Designing a minibinder for an NlpC/P60 domain

The target was an NlpC/P60 domain-containing protein from the Terrabacteria group.

Target sequence: MEVQAAPTYDAAADAEPVVSESVAYEGGSDTVSRAYACLGAPYVWGGVGPNGYDCSGLVSYCLTGQHTRLGTTYTFMGWPQVSDPQPGDVCVNWSHTGIYIGGGQMIHAADYGTGVIIGPVQSGMIIVRY

Starting binder sequence: QKFDFDKYAEFFANNQTEEEAKKDPEGVRKKFKKFFKLLEKNRGGDLDELYKIGEKFYKKNLKSSGVSPETVKSMIEFYREWRDQ

The two are predicted to dock like this:
Amino acid sequence: MEVQAAPTYDAAADAEPVVSESVAYEGGSDTVSRAYACLGAPYVWGGVGPNGYDCSGLVSYCLTGQHTRLGTTYTFMGWPQVSDPQPGDVCVNWSHTGIYIGGGQMIHAADYGTGVIIGPVQSGMIIVRY
Amino acid sequence: QKFDFDKYAEFFANNQTEEEAKKDPEGVRKKFKKFFKLLEKNRGGDLDELYKIGEKFYKKNLKSSGVSPETVKSMIEFYREWRDQ
Repeated sequence: MEVQAAPTYDAAADAEPVVSESVAYEGGSDTVSRAYACLGAPYVWGGVGPNGYDCSGLVSYCLTGQHTRLGTTYTFMGWPQVSDPQPGDVCVNWSHTGIYIGGGQMIHAADYGTGVIIGPVQSGMIIVRY
Repeated sequence: QKFDFDKYAEFFANNQTEEEAKKDPEGVRKKFKKFFKLLEKNRGGDLDELYKIGEKFYKKNLKSSGVSPETVKSMIEFYREWRDQ
């Protein structure tokens, strides 16, 4: 039971029990599993895997299971916002994106030298569903 | 139809979310305009070619301004959609 639209993601509104963080909407379970499997991969410009990812390349792979670019933040900002974020949804602003995993956190290809990590949903992000 | 360099550079500059990039929005806008003009000069390139151009431009001109590398890829995608319509 969580939220989007024109208001940005509110981490306090998403404080649910750990159990809800492990359960995604239908279709999202594979997305979350692929995101966790990518932890520790390097950040690579234009990367869609398997040997490295940029932020939208990671999201593209997690959503589709294919090592192809589905889009960038420009694409994802146009997707339907959800009011009830679930693991497997996409966190996005114009500059960055990641896979929501519940509890105010996402898996994202953070930056050069850092690679794919768990981190907080960032200020100003909306949550959209593919 | 021609690409509106000023309008679209302003759009991307006004939508920066990184704090460092927001410190000099006019400087960032000018760099974005330059980048869109570079994409237009290379309009025949496929995605791989435009990505190589974008990476080079990012490292040389935008990284020091705090612009995210993703913004550059989104500008490429935006330009390609305009070009291909």

Every structure and every change in binding described here was predicted by computation, and none was confirmed by measurement.

With Lys59Arg, in the binder's fourth helix, predicted binding came out about equal to that of the starting design, which remained the current lead. The lysine had only grazed the target's Tyr112, and the arginine did the same. One long, positive side chain seemed as good as another at this edge of the interface.

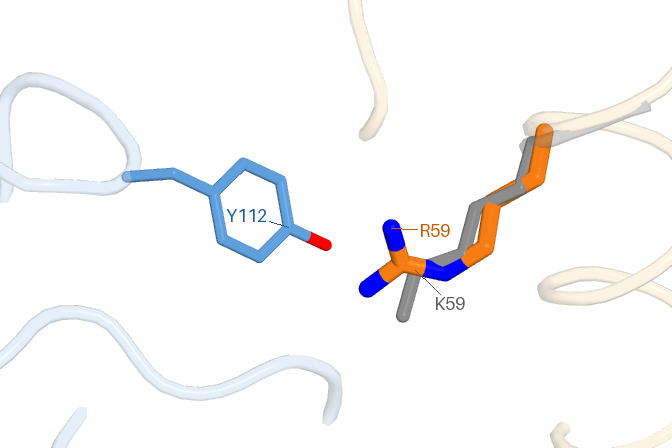
Lys59Arg near the target's Tyr112, with the old side chain in gray, the new one in orange and target residues in blue. Each close-up shows one of several predicted models, with close polar atoms joined by dashes; the text follows the consensus of the predictions, so the two can differ.

With Glu18Gln/Glu70Phe, the modelled binder appeared to bind far less tightly. Glu18, in a binder loop, had rested against the target's Ser95. Glu70, in the fifth helix, had reached in among the target's Cys55, Thr73 and Ser95, hydrogen bonding to Ser56 and the backbone of Thr73. A phenyl ring cannot make those bonds, which may explain the loss. But two residues changed together, and the variant could not be placed reliably on the target, so its contacts were unknown.

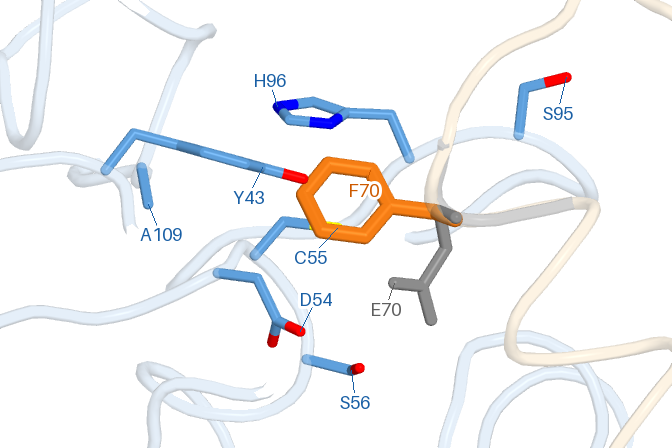
Glu70Phe laid onto the earlier design's pose, among target residues including Asp54, Cys55, Ser56, Ser95 and His96.

The Thr17Val variant was compared with the current lead, and its predicted binding was judged far worse. This loop threonine had touched the target's Asn93 and hydrogen bonded to Ser95. Valine has nearly the same shape but no hydroxyl, and it gave up both contacts to lie against the target's Trp94. The binder's Glu18 picked up a hydrogen bond to Ser95, and its Phe11 and Phe12 met the target's Tyr74, but these gains evidently did not compensate. The hydroxyl probably helped to position the loop.

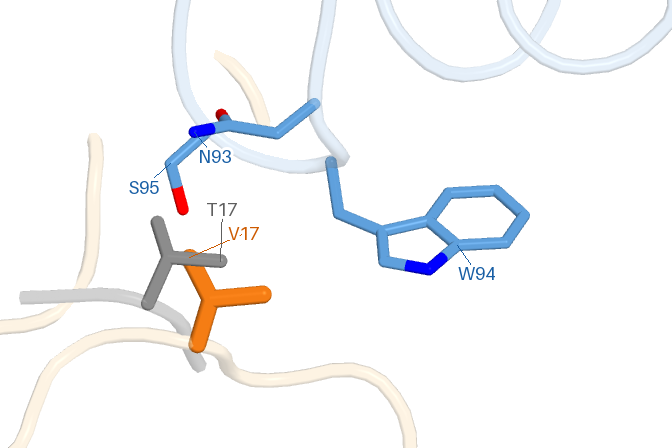
Thr17Val beside the target's Asn93, Trp94 and Ser95.

With Glu77Ile, computed binding came out far weaker than for the current lead. From the fifth helix, the glutamate had hydrogen bonded to the target's Thr72 and Thr75 and leaned on Tyr74. Isoleucine kept only a nonpolar contact with Thr72, and the binder's nearby Ser74 lost its bond to the target's Tyr74 backbone. This threonine-rich loop seemed to need a partner that could accept hydrogen bonds.

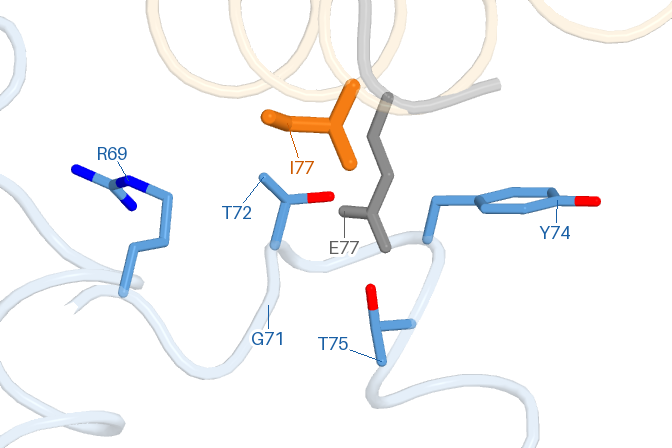
Glu77Ile with the target's Arg69, Thr72, Tyr74 and Thr75.

With Glu55Asp/Pro69Gln, the binder was predicted to hold the target much less tightly. Both positions, in the fourth and fifth helices respectively, bordered the target's Trp45, and both new residues still touched it. The glutamine exchanged proline's contact with the target's Tyr112 for a hydrogen bond to Tyr43, while the binder's Tyr58 came away from Trp45. Looser packing around that tryptophan may have outweighed the new bond, though neither mutation could be blamed individually.

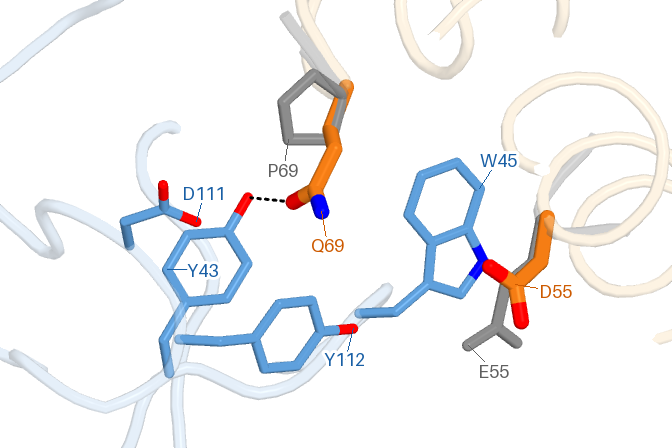
Pro69Gln and Glu55Asp with the target's Tyr43, Trp45, Asp111 and Tyr112.

The Lys73His variant was assessed next, and its predicted binding was judged better. In the fifth helix, the lysine had lain against the target's Trp45, with a salt bridge to Asp54 and a hydrogen bond to Tyr43. Histidine gave up the Tyr43 bond and replaced the salt bridge with a hydrogen bond, while staying against Trp45. Elsewhere, a few contacts slipped and the binder's Glu77 reached the target's Arg69. A compact, less flexible ring may suit a spot between a tryptophan and a carboxylate, since it offers a flat face to one and a hydrogen bond to the other. This design became the current lead.

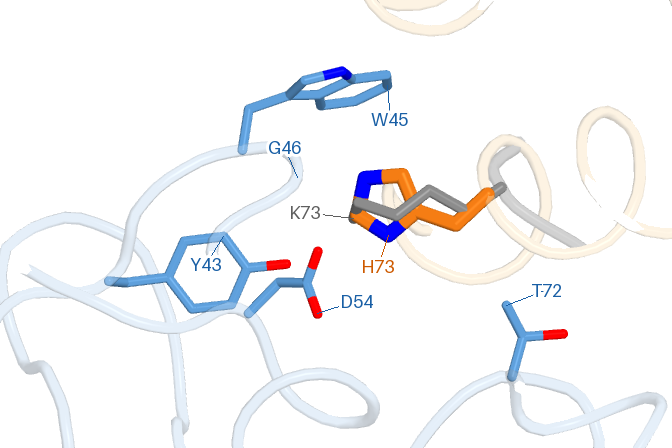
Lys73His among the target's Tyr43, Trp45, Gly46, Asp54 and Thr72.

With Ser68Asn/Ser74Thr, predicted binding came out far weaker than for the new lead. Ser68, in the loop before the fifth helix, had hydrogen bonded to the backbone of the target's Ser95, whereas asparagine bonded to His96. Within the helix, Ser74 had bonded to the target's Thr72, Thr73 and the Tyr74 backbone. Threonine kept only the Thr73 bond, although it also pressed against Tyr74. The binder's Asn15 lost its bond to the target's Trp94 as well. One or both sites may have had too little room for anything larger than serine.

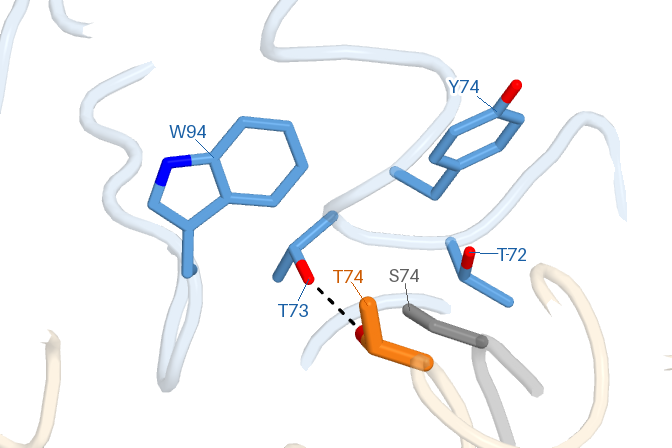
Ser74Thr beside the target's Thr72, Thr73, Tyr74 and Trp94.

With Lys23Arg, the modelled binder appeared to bind about as tightly as the current lead, and the mutation was not kept. Neither residue at this position in the second helix made lasting contact with the target, and the charge was unchanged, so there was little reason for a difference.

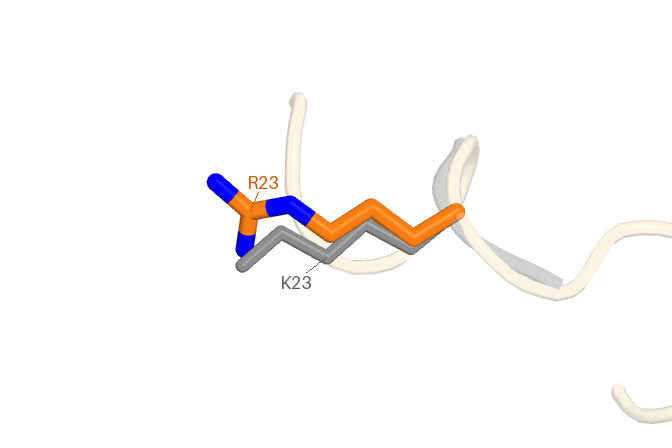
Lys23Arg, with no target residue close enough to be drawn.

The Glu55Pro/Phe78Leu variant was set against the current lead, and its computed binding was judged far worse. The contacts did not explain this, because the proline still touched the target's Trp45, and the leucine, in the fifth helix, still touched Tyr74. Proline lacks the backbone hydrogen that a helix relies on, so it may have strained the fourth helix. The smaller leucine may also have covered the tyrosine less well than phenylalanine had.

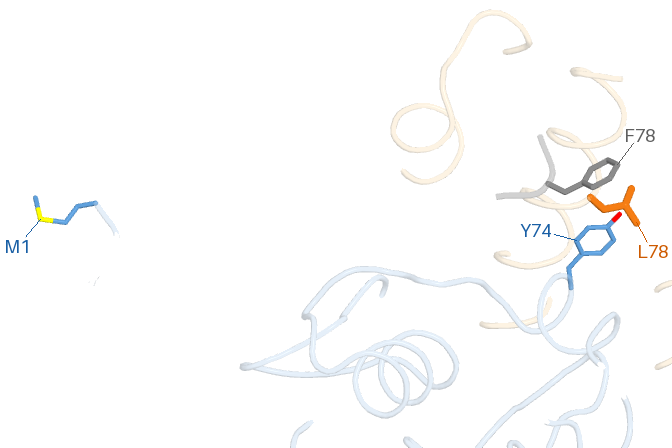
Phe78Leu with the target's Met1 and Tyr74.

With Thr17Glu/His73Asn, predicted binding came out weaker than for the current lead. The glutamate stayed against the target's Asn93 and Trp94, but bonded to the Trp94 backbone where threonine had bonded to Ser95. The asparagine preserved histidine's hydrogen bond to the target's Asp54 and lost the packing against Trp45. Each mutation removed something plausibly useful, so either could have been responsible.

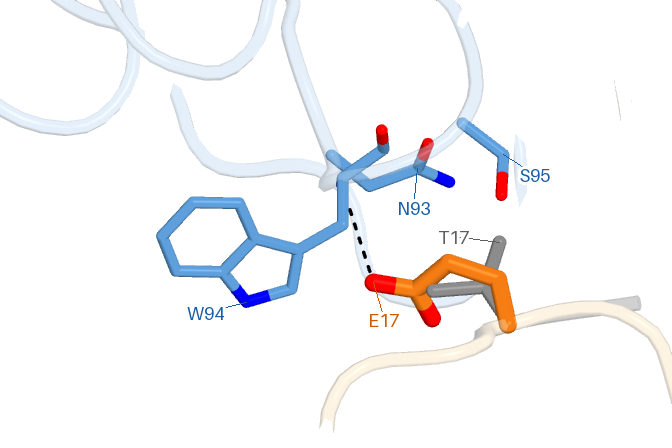
Thr17Glu beside the target's Asn93, Trp94 and Ser95.

With His73Asp, the binder was predicted to bind far less tightly. Aspartate lost both the contact with the target's Trp45 and the hydrogen bond to Asp54, and it placed a negative charge next to that same Asp54. Lysine, histidine and asparagine could all donate a hydrogen bond to this carboxylate, whereas aspartate would be expected to repel it.

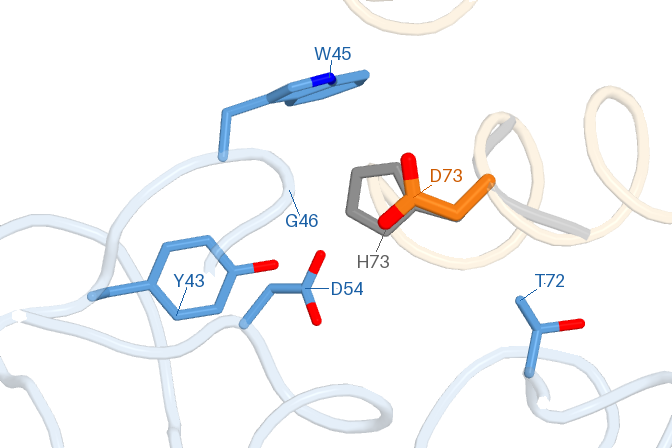
His73Asp among the target's Tyr43, Trp45, Gly46, Asp54 and Thr72.

The Gly54Leu variant was compared with the current lead, and its predicted binding was judged far worse. Like the glycine, the leucine in the fourth helix only brushed the target's Trp45. The changes appeared elsewhere. The binder's Tyr51 and Glu77 both lost hold of the target's Arg69, while its Glu55, Glu70 and Thr71 formed new hydrogen bonds. The added bulk may have shifted the helices into a less favorable arrangement.

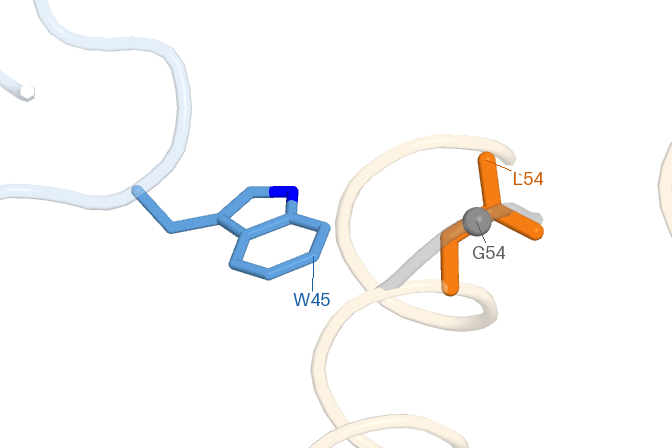
Gly54Leu near the target's Trp45.

With Tyr8Trp, computed binding came out about level with the current lead, which stayed in place. Neither ring at this site in the first helix had a persistent contact with the target, so the larger aromatic surface apparently had nothing to add.

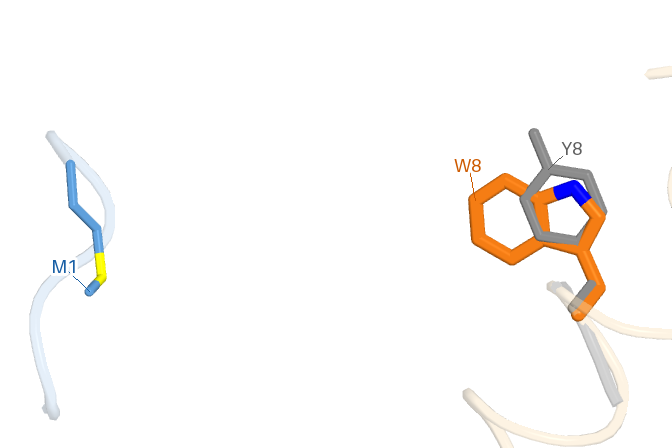
Tyr8Trp, with the target's Met1 drawn.

With Tyr58Phe/Glu70Tyr, the modelled binder appeared to bind much less tightly, and no dependable bound arrangement emerged. Tyr58, in the fourth helix, had lain against the target's Trp45, and phenylalanine removed only its hydroxyl. Replacing Glu70, the partner of the target's Ser56 and Thr73, was the more drastic change. Both designs with an aromatic ring at position 70 had now lost a clear pose, which suggested a poor fit, although each carried a second mutation.

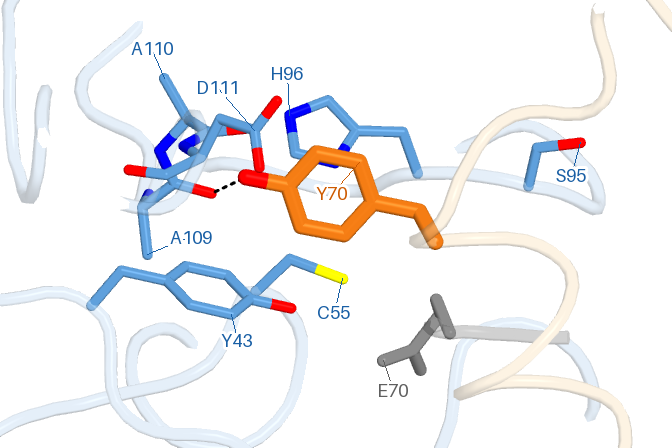
Glu70Tyr among target residues including Tyr43, Cys55, Ser95, His96 and Asp111.

The Glu55Arg/Tyr58Arg variant was weighed against the current lead, and its predicted binding was judged far worse. Both arginines touched the target's Trp45, as the old residues had, so the contacts offered no explanation. The pair did remove an aromatic ring and put positive charges on neighboring turns of the fourth helix, and either change could have been costly.

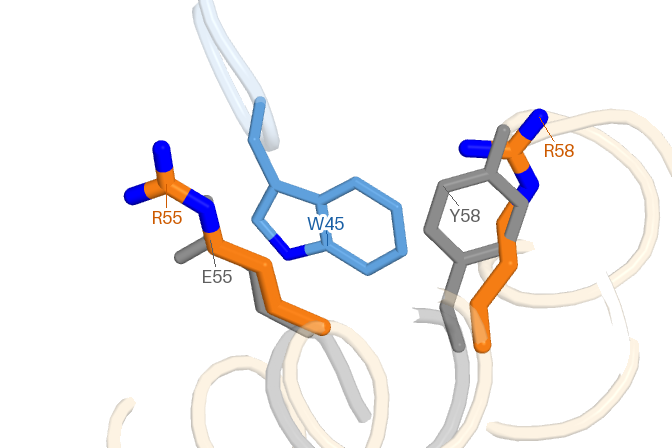
Glu55Arg and Tyr58Arg beside the target's Trp45.

With Glu70Leu, predicted binding came out far weaker than for the current lead. This design changed position 70 alone. Leucine removed the like charge near the target's Asp54, kept the contacts with Cys55, Thr73 and Ser95, and also reached His96 and Thr97. But the hydrogen bonds to Ser56 and the Thr73 backbone were gone, as was the bond from the binder's Ser74 to the target's Tyr74 backbone. The glutamate's hydrogen bonds were apparently worth more than extra packing and relief from repulsion together.

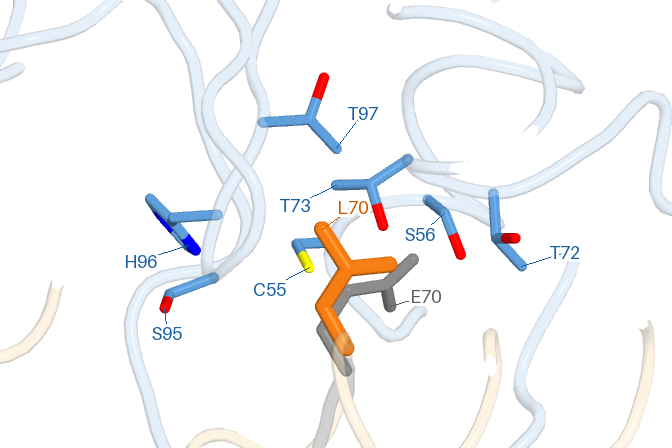
Glu70Leu among the target's Cys55, Ser56, Thr73, Ser95, His96 and Thr97.

With Asn15Arg/Gln16Leu, the binder was predicted to bind more tightly. At the end of the first helix, arginine lay against the target's Trp94 without the hydrogen bond that asparagine had made. Position 16, in the following loop, had no regular target contact before or after. The binder's Phe11 left Trp94, but its Thr17 gained a bond to the target's Ser95 backbone, and Glu18 settled against that serine. Arginine's flat, charged end can pair well with a tryptophan ring, and leucine may have influenced the loop's shape, but their contributions could not be separated. Both were carried forward with His73 as the current lead.

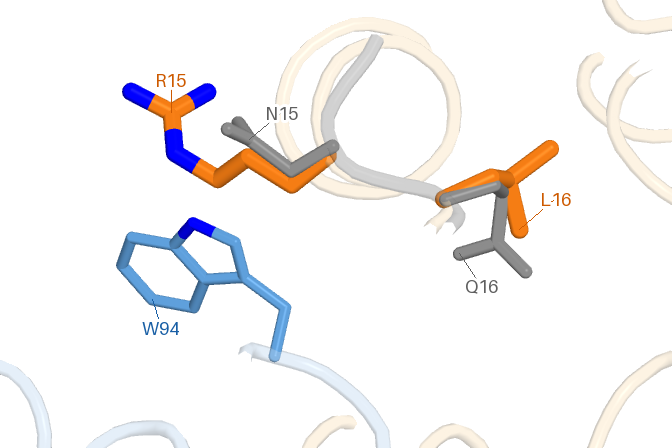
Asn15Arg and Gln16Leu near the target's Trp94.

The Arg15Asn/Ser74Asp variant was compared with this new lead, and its computed binding was judged far worse. The restored asparagine regained its hydrogen bond to the target's Trp94, while the binder's Thr17 lost its bond to the Ser95 backbone. Aspartate kept serine's bonds to the target's Thr72 and Thr73 and added backbone bonds to Thr73 and Tyr74, but the binder's Glu77 left the target's Arg69. Burying a charge between the binder's Glu70 and Glu77 may have cost more than the new bonds returned, though undoing Arg15 could also have contributed.

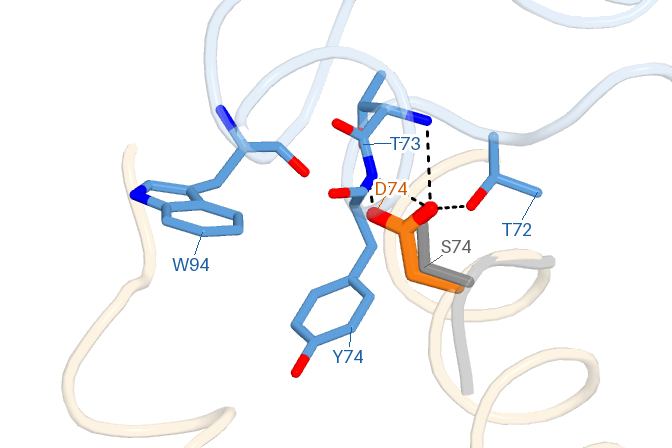
Ser74Asp beside the target's Thr72, Thr73, Tyr74 and Trp94.

With Pro69Ala/Phe78Met, predicted binding came out about equal to the current lead, and neither mutation was adopted. Alanine kept proline's contact with the target's Trp45 but not with Tyr43. Methionine took over phenylalanine's place against the target's Tyr74, and the binder's Phe11 returned to Trp94. These two fifth-helix positions seemed to tolerate other nonpolar residues, at least in this combination.

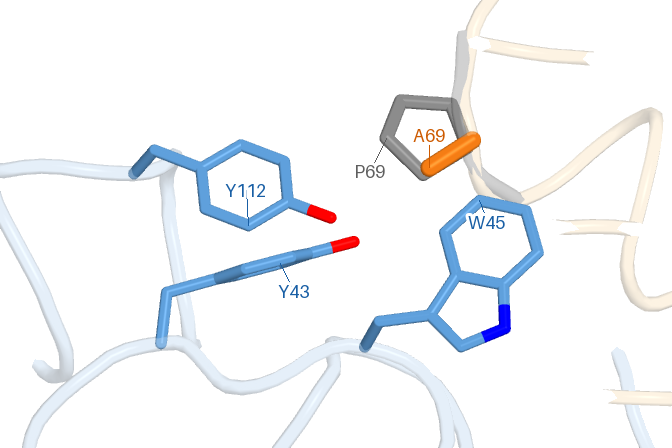
Pro69Ala with the target's Tyr43, Trp45 and Tyr112.

The best design overall therefore carried Asn15Arg/Gln16Leu/Lys73His. Its predicted binding was far better than that of the starting design, and its interface was modelled with confidence.

Final binder sequence: QKFDFDKYAEFFANRLTEEEAKKDPEGVRKKFKKFFKLLEKNRGGDLDELYKIGEKFYKKNLKSSGVSPETVHSMIEFYREWRDQ

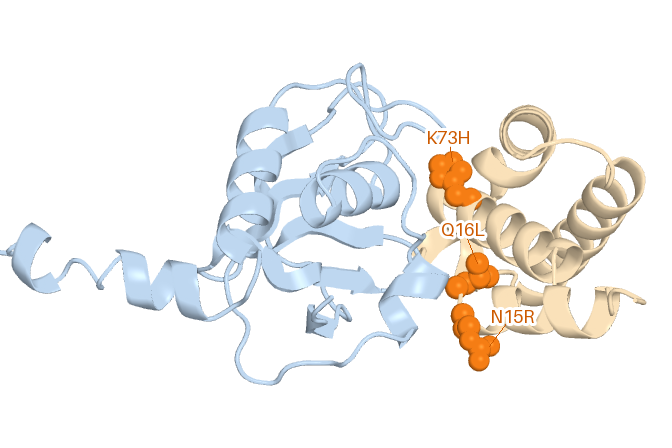
The final complex, with the target in pale blue, the binder in pale orange and the side chains that differ from the start as orange spheres.

So what did this target want from a binder? The predictions favored a polar core on the binder's fifth helix. Glutamate at position 70 supplied hydrogen bonds to the target's Ser56 and Thr73, and glutamate at 77 lay against Thr72 and finally formed a salt bridge with Arg69. Histidine was the best residue tried at 73, touching the target's Trp45 while bonding to Asp54. Small serines at 68 and 74 and the hydroxyl of Thr17 tied the binder to the target's Ser95, Thr72 and Thr73, although the serines were only ever changed alongside other residues.

Around that core, the predictions favored covering the target's aromatic rings. The binder's Tyr51, Glu55, Tyr58, Pro69 and Val72 surrounded Trp45, with Tyr51 also bonding to Arg69. Its Phe11, Phe12 and Phe78 met Tyr74, and Arg15, favored together with Leu16, met Trp94. Conservative mutations at binder positions 8, 23 and 59 made little difference.

The predictions argued against hydrophobic replacements at binder positions 17, 70 and 77, a negative charge at 73 and added bulk at 54. Less directly, they also argued against proline or paired arginines in the fourth helix and larger residues at 74. New contacts often accompanied weaker predicted binding, so the favored designs were those that refined the packing against the target's tryptophans while keeping the central hydrogen bonds in place.